# Mutating a nanobody against a bacterial YchJ-like protein

The target is a bacterial YchJ-like middle NTF2-like domain-containing protein.

Target sequence: MRSRYSAYALNKANYIIDTTHKESPHYLKNKSEWKKEILVFCKSTQFQNLEIIDESVPSKTATVTFIASLLQNGHDITFTEKSTFKKLGEKWLYVSGTKKDGIHFDL

Starting nanobody, numbered sequentially rather than by an antibody scheme: QVQLVESGGGLVQAGDSLTLSCAASGRPPILSSMGWFRQHPGKEREFVASIRLISGSTYYADSVKGRFTISRDDVKNMVYLQMNSLKPEDTAVYYCAASTLLNPILSPSDVKYWGQGTQVTVSS

Modelled complex:
Amino acid sequence: MRSRYSAYALNKANYIIDTTHKESPHYLKNKSEWKKEILVFCKSTQFQNLEIIDESVPSKTATVTFIASLLQNGHDITFTEKSTFKKLGEKWLYVSGTKKDGIHFDL
Amino acid sequence: QVQLVESGGGLVQAGDSLTLSCAASGRPPILSSMGWFRQHPGKEREFVASIRLISGSTYYADSVKGRFTISRDDVKNMVYLQMNSLKPEDTAVYYCAASTLLNPILSPSDVKYWGQGTQVTVSS
Repeated sequence: MRSRYSAYALNKANYIIDTTHKESPHYLKNKSEWKKEILVFCKSTQFQNLEIIDESVPSKTATVTFIASLLQNGHDITFTEKSTFKKLGEKWLYVSGTKKDGIHFDL
Repeated sequence: QVQLVESGGGLVQAGDSLTLSCAASGRPPILSSMGWFRQHPGKEREFVASIRLISGSTYYADSVKGRFTISRDDVKNMVYLQMNSLKPEDTAVYYCAASTLLNPILSPSDVKYWGQGTQVTVSS
């Protein structure tokens, strides 16, 4: 999770694409359009903080619960997510997340 | 204040068509996705359709595939829902939805901003 957050903050769209599982609802076959979406989001967002509040790492599936503090054009878009990752070879790929707007320690 | 404003609802006969539109106002942040949910009387809101505003990728509930089409206006933060071959089962309050995060809108938990809703009634 921390490497993907840093990638968003540093406009590293290819890293986000390369670490997204093909079963993810985020996954787009058209990589050029997907990269454009990611870059628009990264460039318009101030990545203020990341707080990991829980994680579970069974052998092939992991969950990470985090709070991402984000600001976009004066709007607070802070959210809390419980993300699911799957291991493919030696890499952990993002699959999906349950999210709530704002700060939620009980997610 | 960000507001989503729906229009185009109304009363129609089974087999008719309607187009819903939704505009975001109040100087919203950059929206990533917009879409539509509906609420039947006594039920929870259910997903209808959504579109990723930059890529144009679309998602549909199985119950509306082939009959409804979502589209966007890239410049105006507007989306449209073309509803064809309407059935009495499509009777519901339709809500515009929008998100600021990169996940597609597929469930109510994906939504940041909700519209006020517009009634669609399909008589037999």

All structures and binding effects here are computed, not measured.

## The CDR loops and their target partners

Does S55T+N103V+K112L make the nanobody a weaker binder? Its Ser55 hydrogen-bonds to target Glu37, its Asn103 touches target His26 and Lys99, and its Lys112 bonds to target Asp101 and the Asp76 backbone.

Prediction: Yes, far weaker, so the starting design remains the incumbent. The candidate cannot be placed reliably on the target. Losing the Lys112 salt bridge may contribute, but no mutation is isolated.

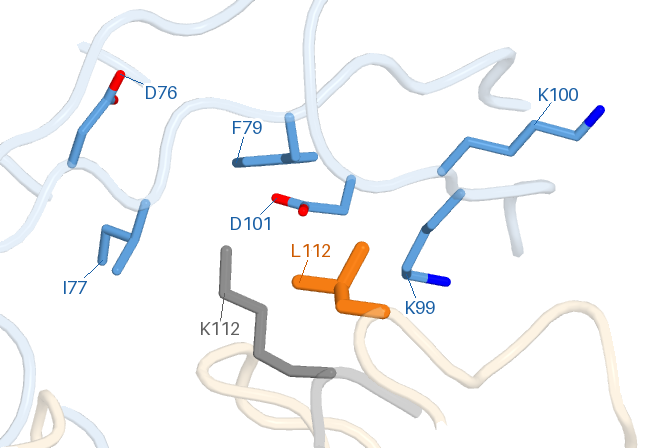
K112L near target Asp76 and Asp101, with the old side chain gray, the new one orange and target residues blue. Throughout, dashed lines are the polar contacts of just the one model drawn; only those that persist from model to model count as bonds in the text.

Where does P29A+T100H stand relative to the incumbent? Binder Pro29 rests against target Gln72 and His75, and binder Thr100 against target Ile77.

Prediction: Level with it. Ala29 only grazes that target loop, while His100 still meets Ile77, which may explain the tolerance.

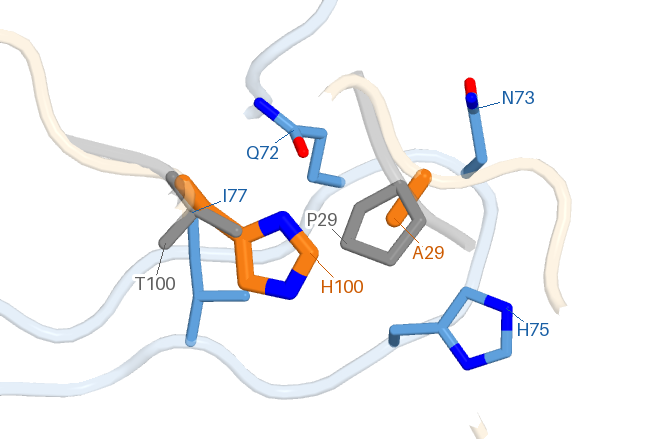
P29A+T100H beside target Gln72, His75 and Ile77.

How is binding affected by T100Y+P104N? Binder Thr100 touches target Ile77, and binder Pro104 lies against target Pro25 and His26.

Prediction: Negatively, and no dependable pose emerges. Tyrosine may crowd its site, or polar asparagine may suit the Pro25 and His26 rings poorly.

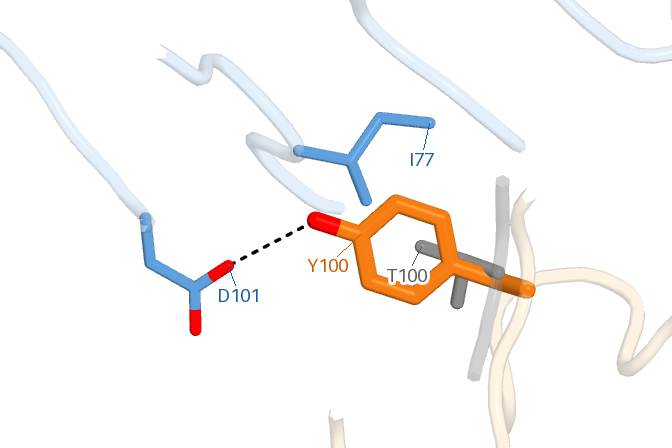
T100Y with target Ile77 and Asp101.

Does P29K+R52Y+L101F weaken binding? Binder Pro29 touches target Gln72 and His75, binder Arg52 forms a salt bridge with target Glu37, and binder Leu101 meets target Phe41, Phe79 and Lys99.

Prediction: Yes, greatly, leaving the binding geometry uncertain. Tyrosine cannot replace arginine's charge, one plausible cause among these mutations.

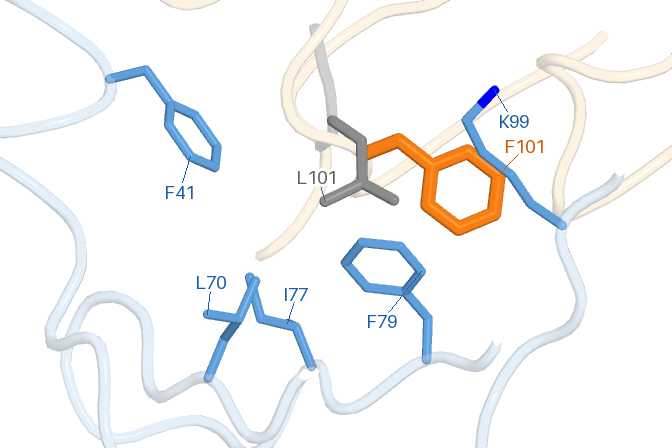
L101F among target Phe41, Phe79 and Lys99.

Where does P29F+L102P stand against the incumbent? Binder Pro29 sits by target Gln72 and His75, while binder Leu102 nestles among target Tyr8, Glu37, Ile38 and Phe41.

Prediction: Far behind, with no trustworthy placement. Proline could distort CDR3 and leave this largely hydrophobic pocket underfilled.

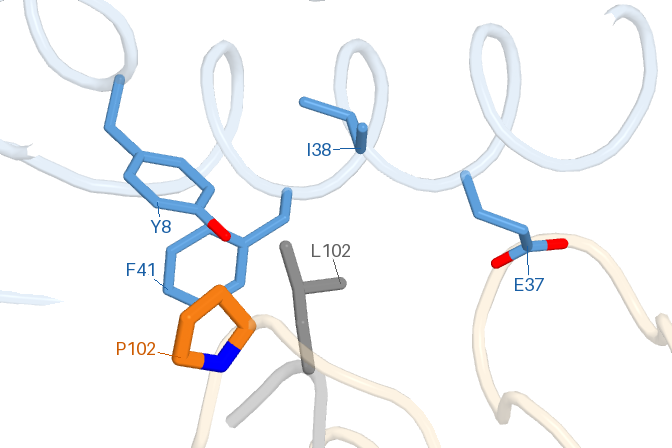
L102P with target Tyr8, Ile38 and Phe41.

How does S57K+S109R affect binding? Binder Ser57 and Ser109 only brush target Leu28 and Lys99, respectively.

Prediction: It doesn't, really. Lys57 reaches target Leu28 and Arg109 reaches target Thr98, but these contacts are probably too peripheral to matter.

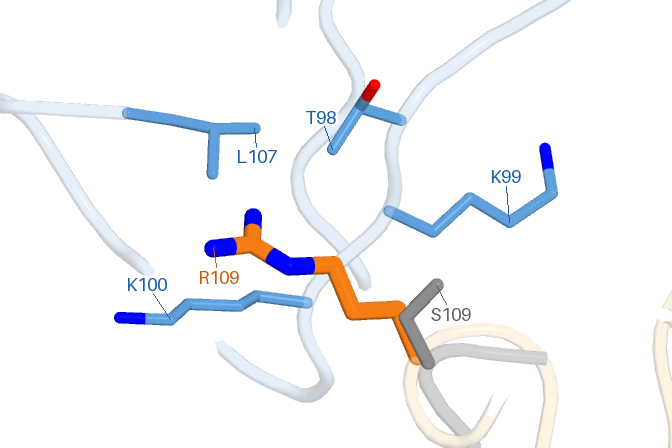
S109R near target Thr98, Lys99 and Lys100.

Is the I30V+R52Y candidate a weaker binder? Binder Ile30 contacts target Val40, Ser44 and Gln72. Binder Arg52, besides pairing with target Glu37, touches Leu28 and hydrogen-bonds to the Pro25 and His26 backbone.

Prediction: Yes, much weaker, and its position is unresolved. A second large loss with R52Y points toward the arginine's polar network, though I30V may contribute.

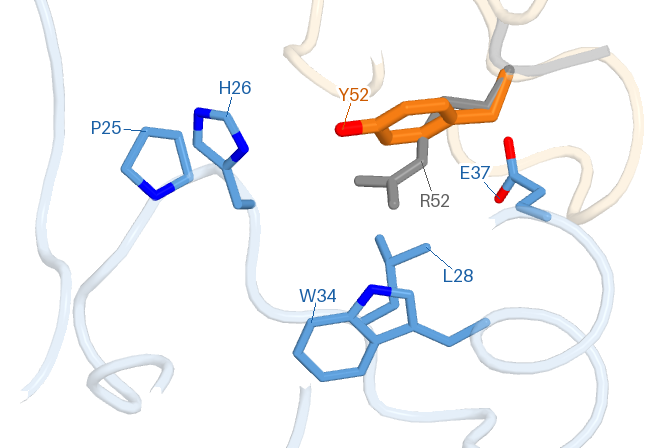
R52Y beside target Pro25, His26 and Glu37.

## CDR3 and the target's aromatic patch

Where does Y59I+L102I+N103Y stand? Binder Tyr59 skims target Pro25 and Leu28, binder Leu102 fills the pocket by target Tyr8, and binder Asn103 touches target His26 and Lys99.

Prediction: Level with the incumbent. Tyr103 adds a hydrogen bond to target Glu81, but Ile102 keeps only target Tyr8 and Phe41, and Ile59 makes no lasting contact. Gains and losses may cancel.

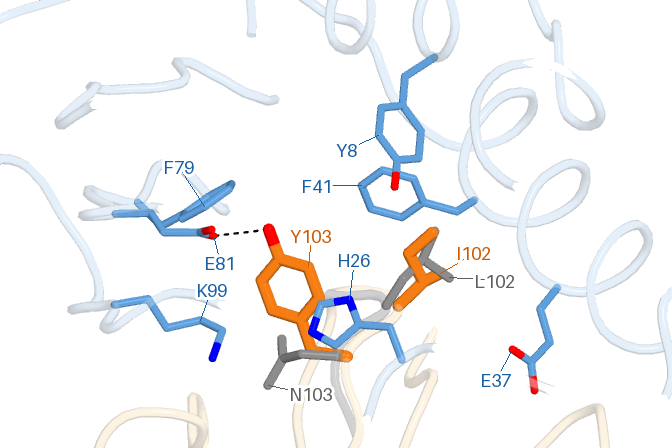
L102I+N103Y with target Tyr8, His26, Phe41 and Glu81.

How is binding affected by T100V+L101W? Binder Thr100 leans on target Ile77, and binder Leu101 on target Phe41, Phe79 and Lys99.

Prediction: Positively, and both mutations enter the incumbent. Val100 keeps the Ile77 contact. Trp101 gives up Phe41 but lies against target Phe79, Lys99 and Asp101 and hydrogen-bonds to the Ile77 backbone. Valine plausibly suits its nonpolar neighbor, while tryptophan offers both a broad face and a donor. Their contributions cannot be separated.

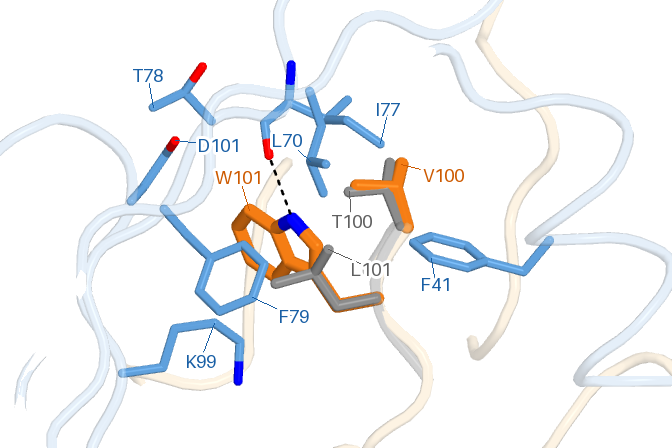
T100V+L101W among target Ile77, Phe79, Lys99 and Asp101.

## Around target His75, Glu37 and Ile77

Does P29F+Y113F weaken binding? Binder Pro29 rests on target His75, which binder Tyr113 only grazes.

Prediction: Not weaker, just equivalent. Phe29 reaches target Ile77 as well as His75, but binder Arg27 loses its bond to His75 and binder Ile30 leaves target Val40, suggesting an even trade.

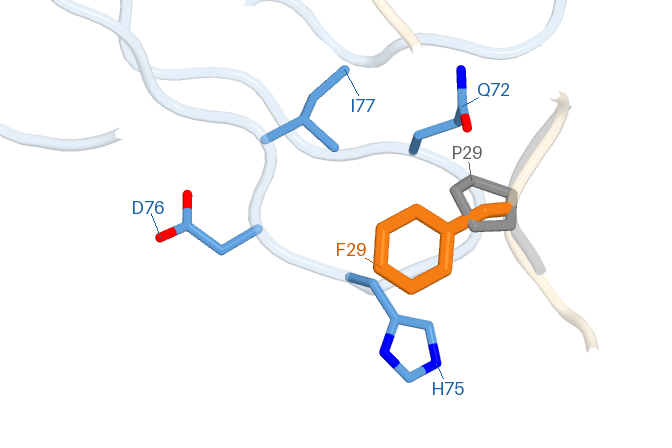
P29F near target His75 and Ile77.

Where does P28Q+R52S+S109G stand? Binder Arg52 engages target His26, Leu28 and Glu37, while binder Pro28 and Ser109 skim target His75 and Lys99, respectively.

Prediction: Behind the incumbent. Ser52 hydrogen-bonds to Glu37 but loses the salt bridge and arginine's other contacts. That loss likely outweighs Gln28's new hydrogen bond to target Asn73.

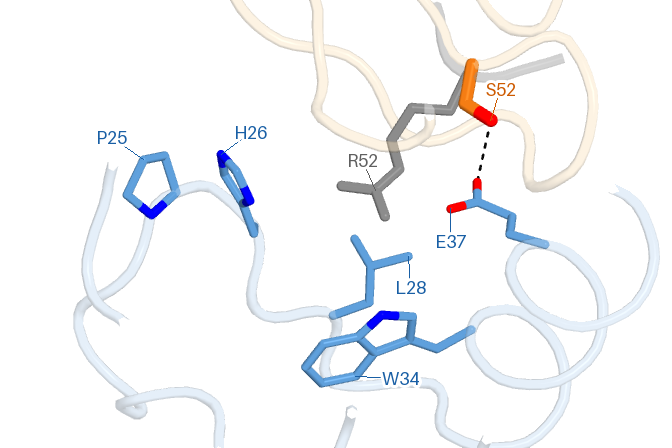
R52S with target His26, Leu28 and Glu37.

What does S55K+W101R do to binding? Binder Ser55 hydrogen-bonds to target Glu37, and binder Trp101 spans target Ile77, Phe79, Lys99 and Asp101.

Prediction: It harms it badly, and no reliable complex results. Arginine may be a poor substitute for a hydrophobic side chain beside Phe79, although Lys55 could also interfere.

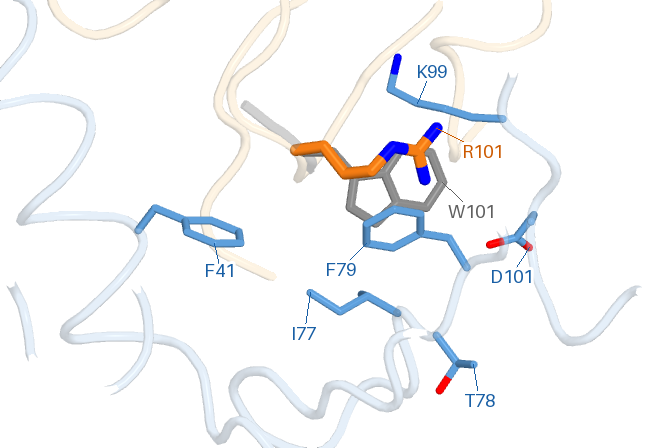
W101R beside target Ile77, Phe79 and Lys99.

Does P29A+I30F+P104S give a weaker binder? Binder Pro29 touches target His75, binder Ile30 meets target Val40 and Gln72, and binder Pro104 meets target Pro25 and His26.

Prediction: Yes, weaker. Phe30 gains target Phe41 and Ser104's backbone bonds to His26, but hydrogen bonds to target Gln72, His75, Asp76 and Lys99 disappear. The bulkier Phe30 may displace CDR1.

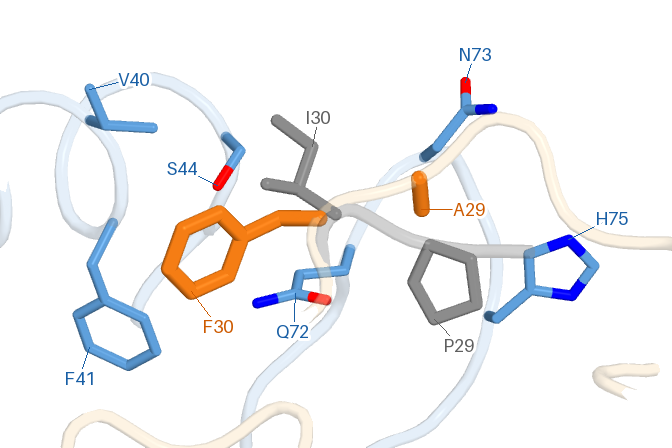
P29A+I30F with target Val40, Phe41, Gln72 and His75.

Where does V100R+S109D stand? Binder Val100 sits against target Ile77, and binder Ser109 brushes target Lys99.

Prediction: Far behind the incumbent. Arg100 forms a salt bridge with target Asp101, yet binder Trp101 loses its hydrogen bond and Asp109 finds no steady partner. CDR3 may be disturbed, but the contacts do not fully explain so large a drop.

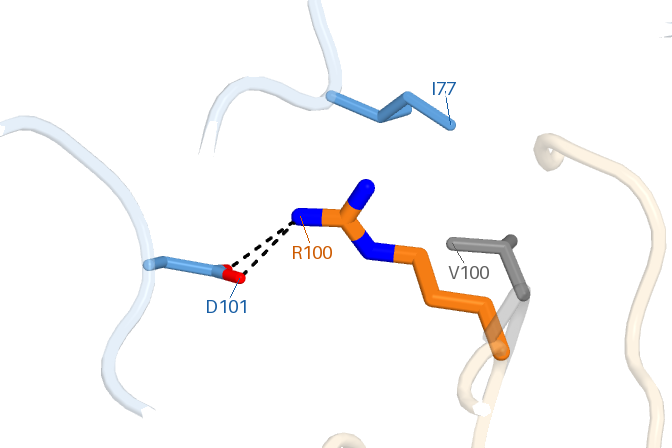
V100R near target Ile77 and Asp101.

## The target's Pro25 loop and neighboring helix

How is binding affected by P104F+S109E? Binder Pro104 lies on target Pro25 and His26, and binder Ser109 is just within reach of target Lys99.

Prediction: Hardly at all. Phe104 adds target Leu28 and a backbone hydrogen bond to His26, perhaps offset by bonds lost at binder Ser55 and Asn103.

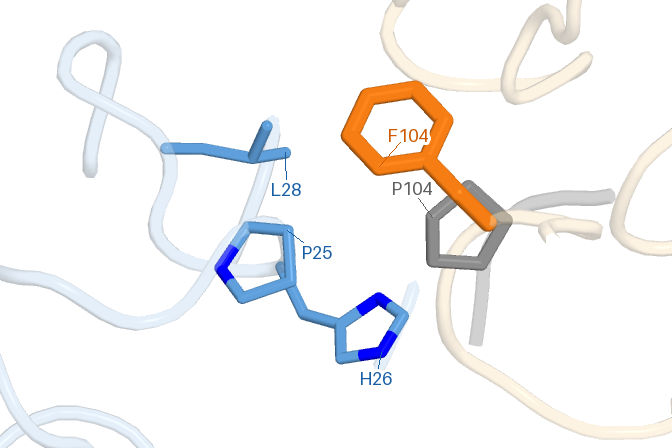
P104F beside target Pro25, His26 and Leu28.

Does S55T+L102T weaken binding? Binder Ser55 bonds to target Glu37, and binder Leu102 contacts target Tyr8, Glu37, Ile38 and Phe41.

Prediction: No, it is about equivalent. Thr55 trades its hydrogen bonds for contact with target Leu28, Glu33 and Glu37. Thr102 covers less of the pocket but hydrogen-bonds to Tyr8, which may compensate.

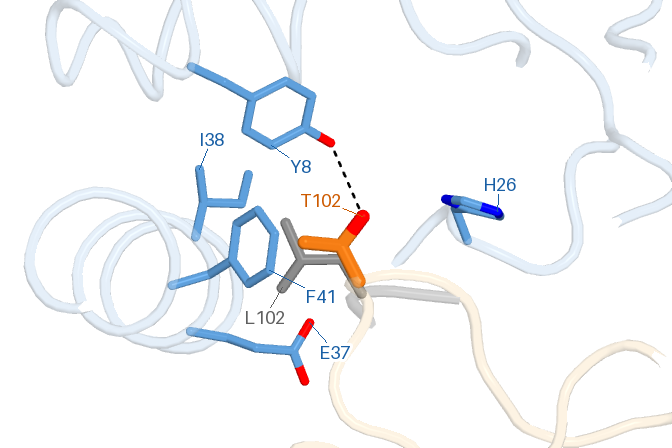
L102T among target Tyr8, Ile38 and Phe41.

Where does S32F+S55A stand? Binder Ser32 has no consistent target contact, while binder Ser55 hydrogen-bonds to target Glu37.

Prediction: Ahead of the incumbent, which it replaces. Phe32 settles against Val40 and Phe41 on the target helix, and Ala55 touches target Glu33, giving up the Glu37 bonds. Newly buried hydrophobic surface is a likely reason, though neither mutation is tested alone.

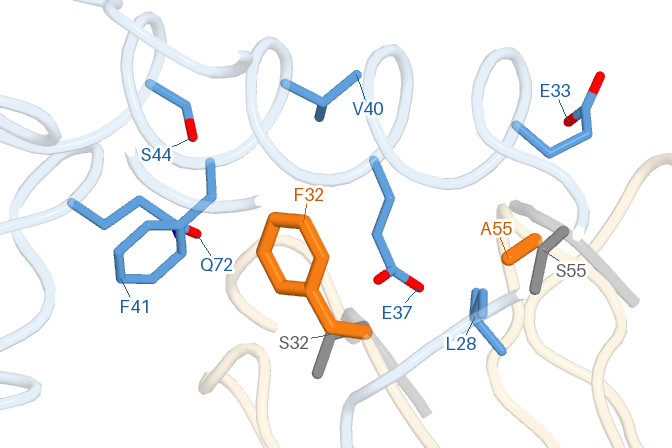
S32F+S55A with target Glu33, Glu37, Val40 and Phe41.

How does P28S+S109G affect binding? Binder Pro28 grazes target His75, and binder Ser109 now hydrogen-bonds to the backbone of target Lys99.

Prediction: Not appreciably, so the incumbent stays. Ser28 bonds to His75 as binder Arg27 lets go of it, and Gly109 loses the Lys99 bond. These edge bonds seem to count for little.

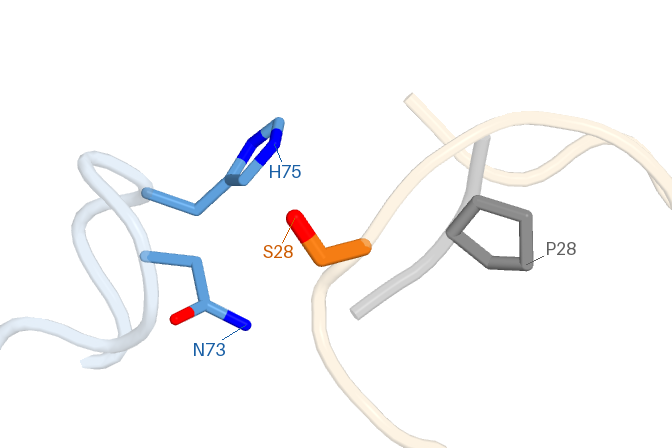
P28S near target Asn73 and His75.

Does S57A+P104A+S109G make a weaker binder? Binder Ser57 skims target Leu28, binder Pro104 rests on target Pro25 and His26, and binder Ser109 bonds to target Lys99.

Prediction: Not weaker; stronger, in fact, and all three mutations are kept. Ala104 makes a backbone hydrogen bond to His26, while Ala57 and Gly109 hardly touch the target. Binder Trp101 gains packing against target Ile77, and binder Asn103 switches its hydrogen bond from target Lys99 to Tyr94. Replacing proline frees a backbone NH and may help CDR3 settle. However, the Ser104 and Phe104 candidates also bond to His26 without improving, so that bond alone is no explanation.

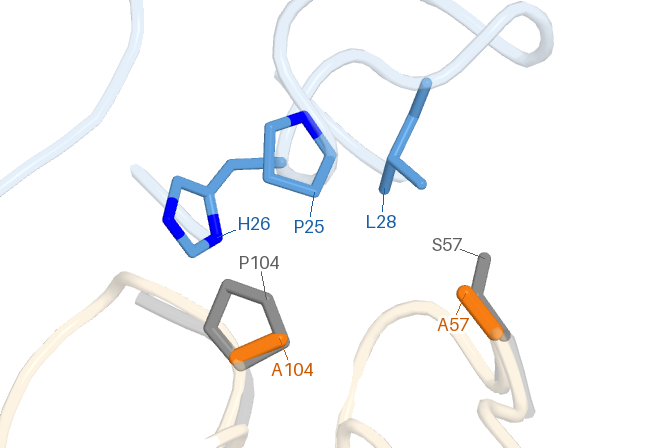
S57A+P104A beside target Pro25, His26 and Leu28.

## The whole interface

The best design overall carries S32F+S55A+S57A+T100V+L101W+P104A+S109G. It is predicted to bind far better than the start, with a confidently modelled interface.

Final sequence: QVQLVESGGGLVQAGDSLTLSCAASGRPPILFSMGWFRQHPGKEREFVASIRLIAGATYYADSVKGRFTISRDDVKNMVYLQMNSLKPEDTAVYYCAASVWLNAILSPGDVKYWGQGTQVTVSS

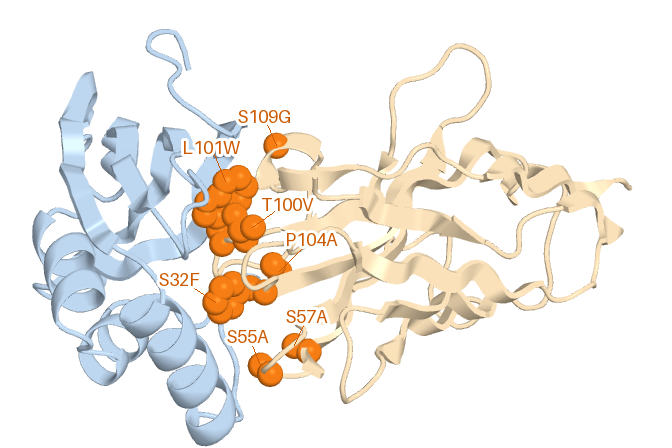
The final complex, with the target pale blue, the binder pale orange and side chains that differ from the start as orange spheres.

What does this target want from a binder?

The predictions favor a hydrophobic center, although mutations always come in groups and individual roles are inferred. That means binder Val100 against target Ile77, binder Trp101 along target Phe79 and Lys99, and binder Ile30 and Phe32 on the helix around target Val40. Binder Leu102 fills the pocket by target Tyr8 and Phe41, where isoleucine and threonine also appear tolerable.

Around this center, they favor keeping the salt bridges from binder Arg52 to target Glu37 and, on thinner evidence, from binder Lys112 to target Asp101. Small residues suit binder positions 55, 57, 104 and 109.

They disfavor candidates that replace binder Arg52 or carry proline at 102, arginine at 100 or 101 or, less severely, phenylalanine at 30 or a small polar residue at 104. Extra contacts at the rim bring little predicted benefit, especially when they displace existing ones.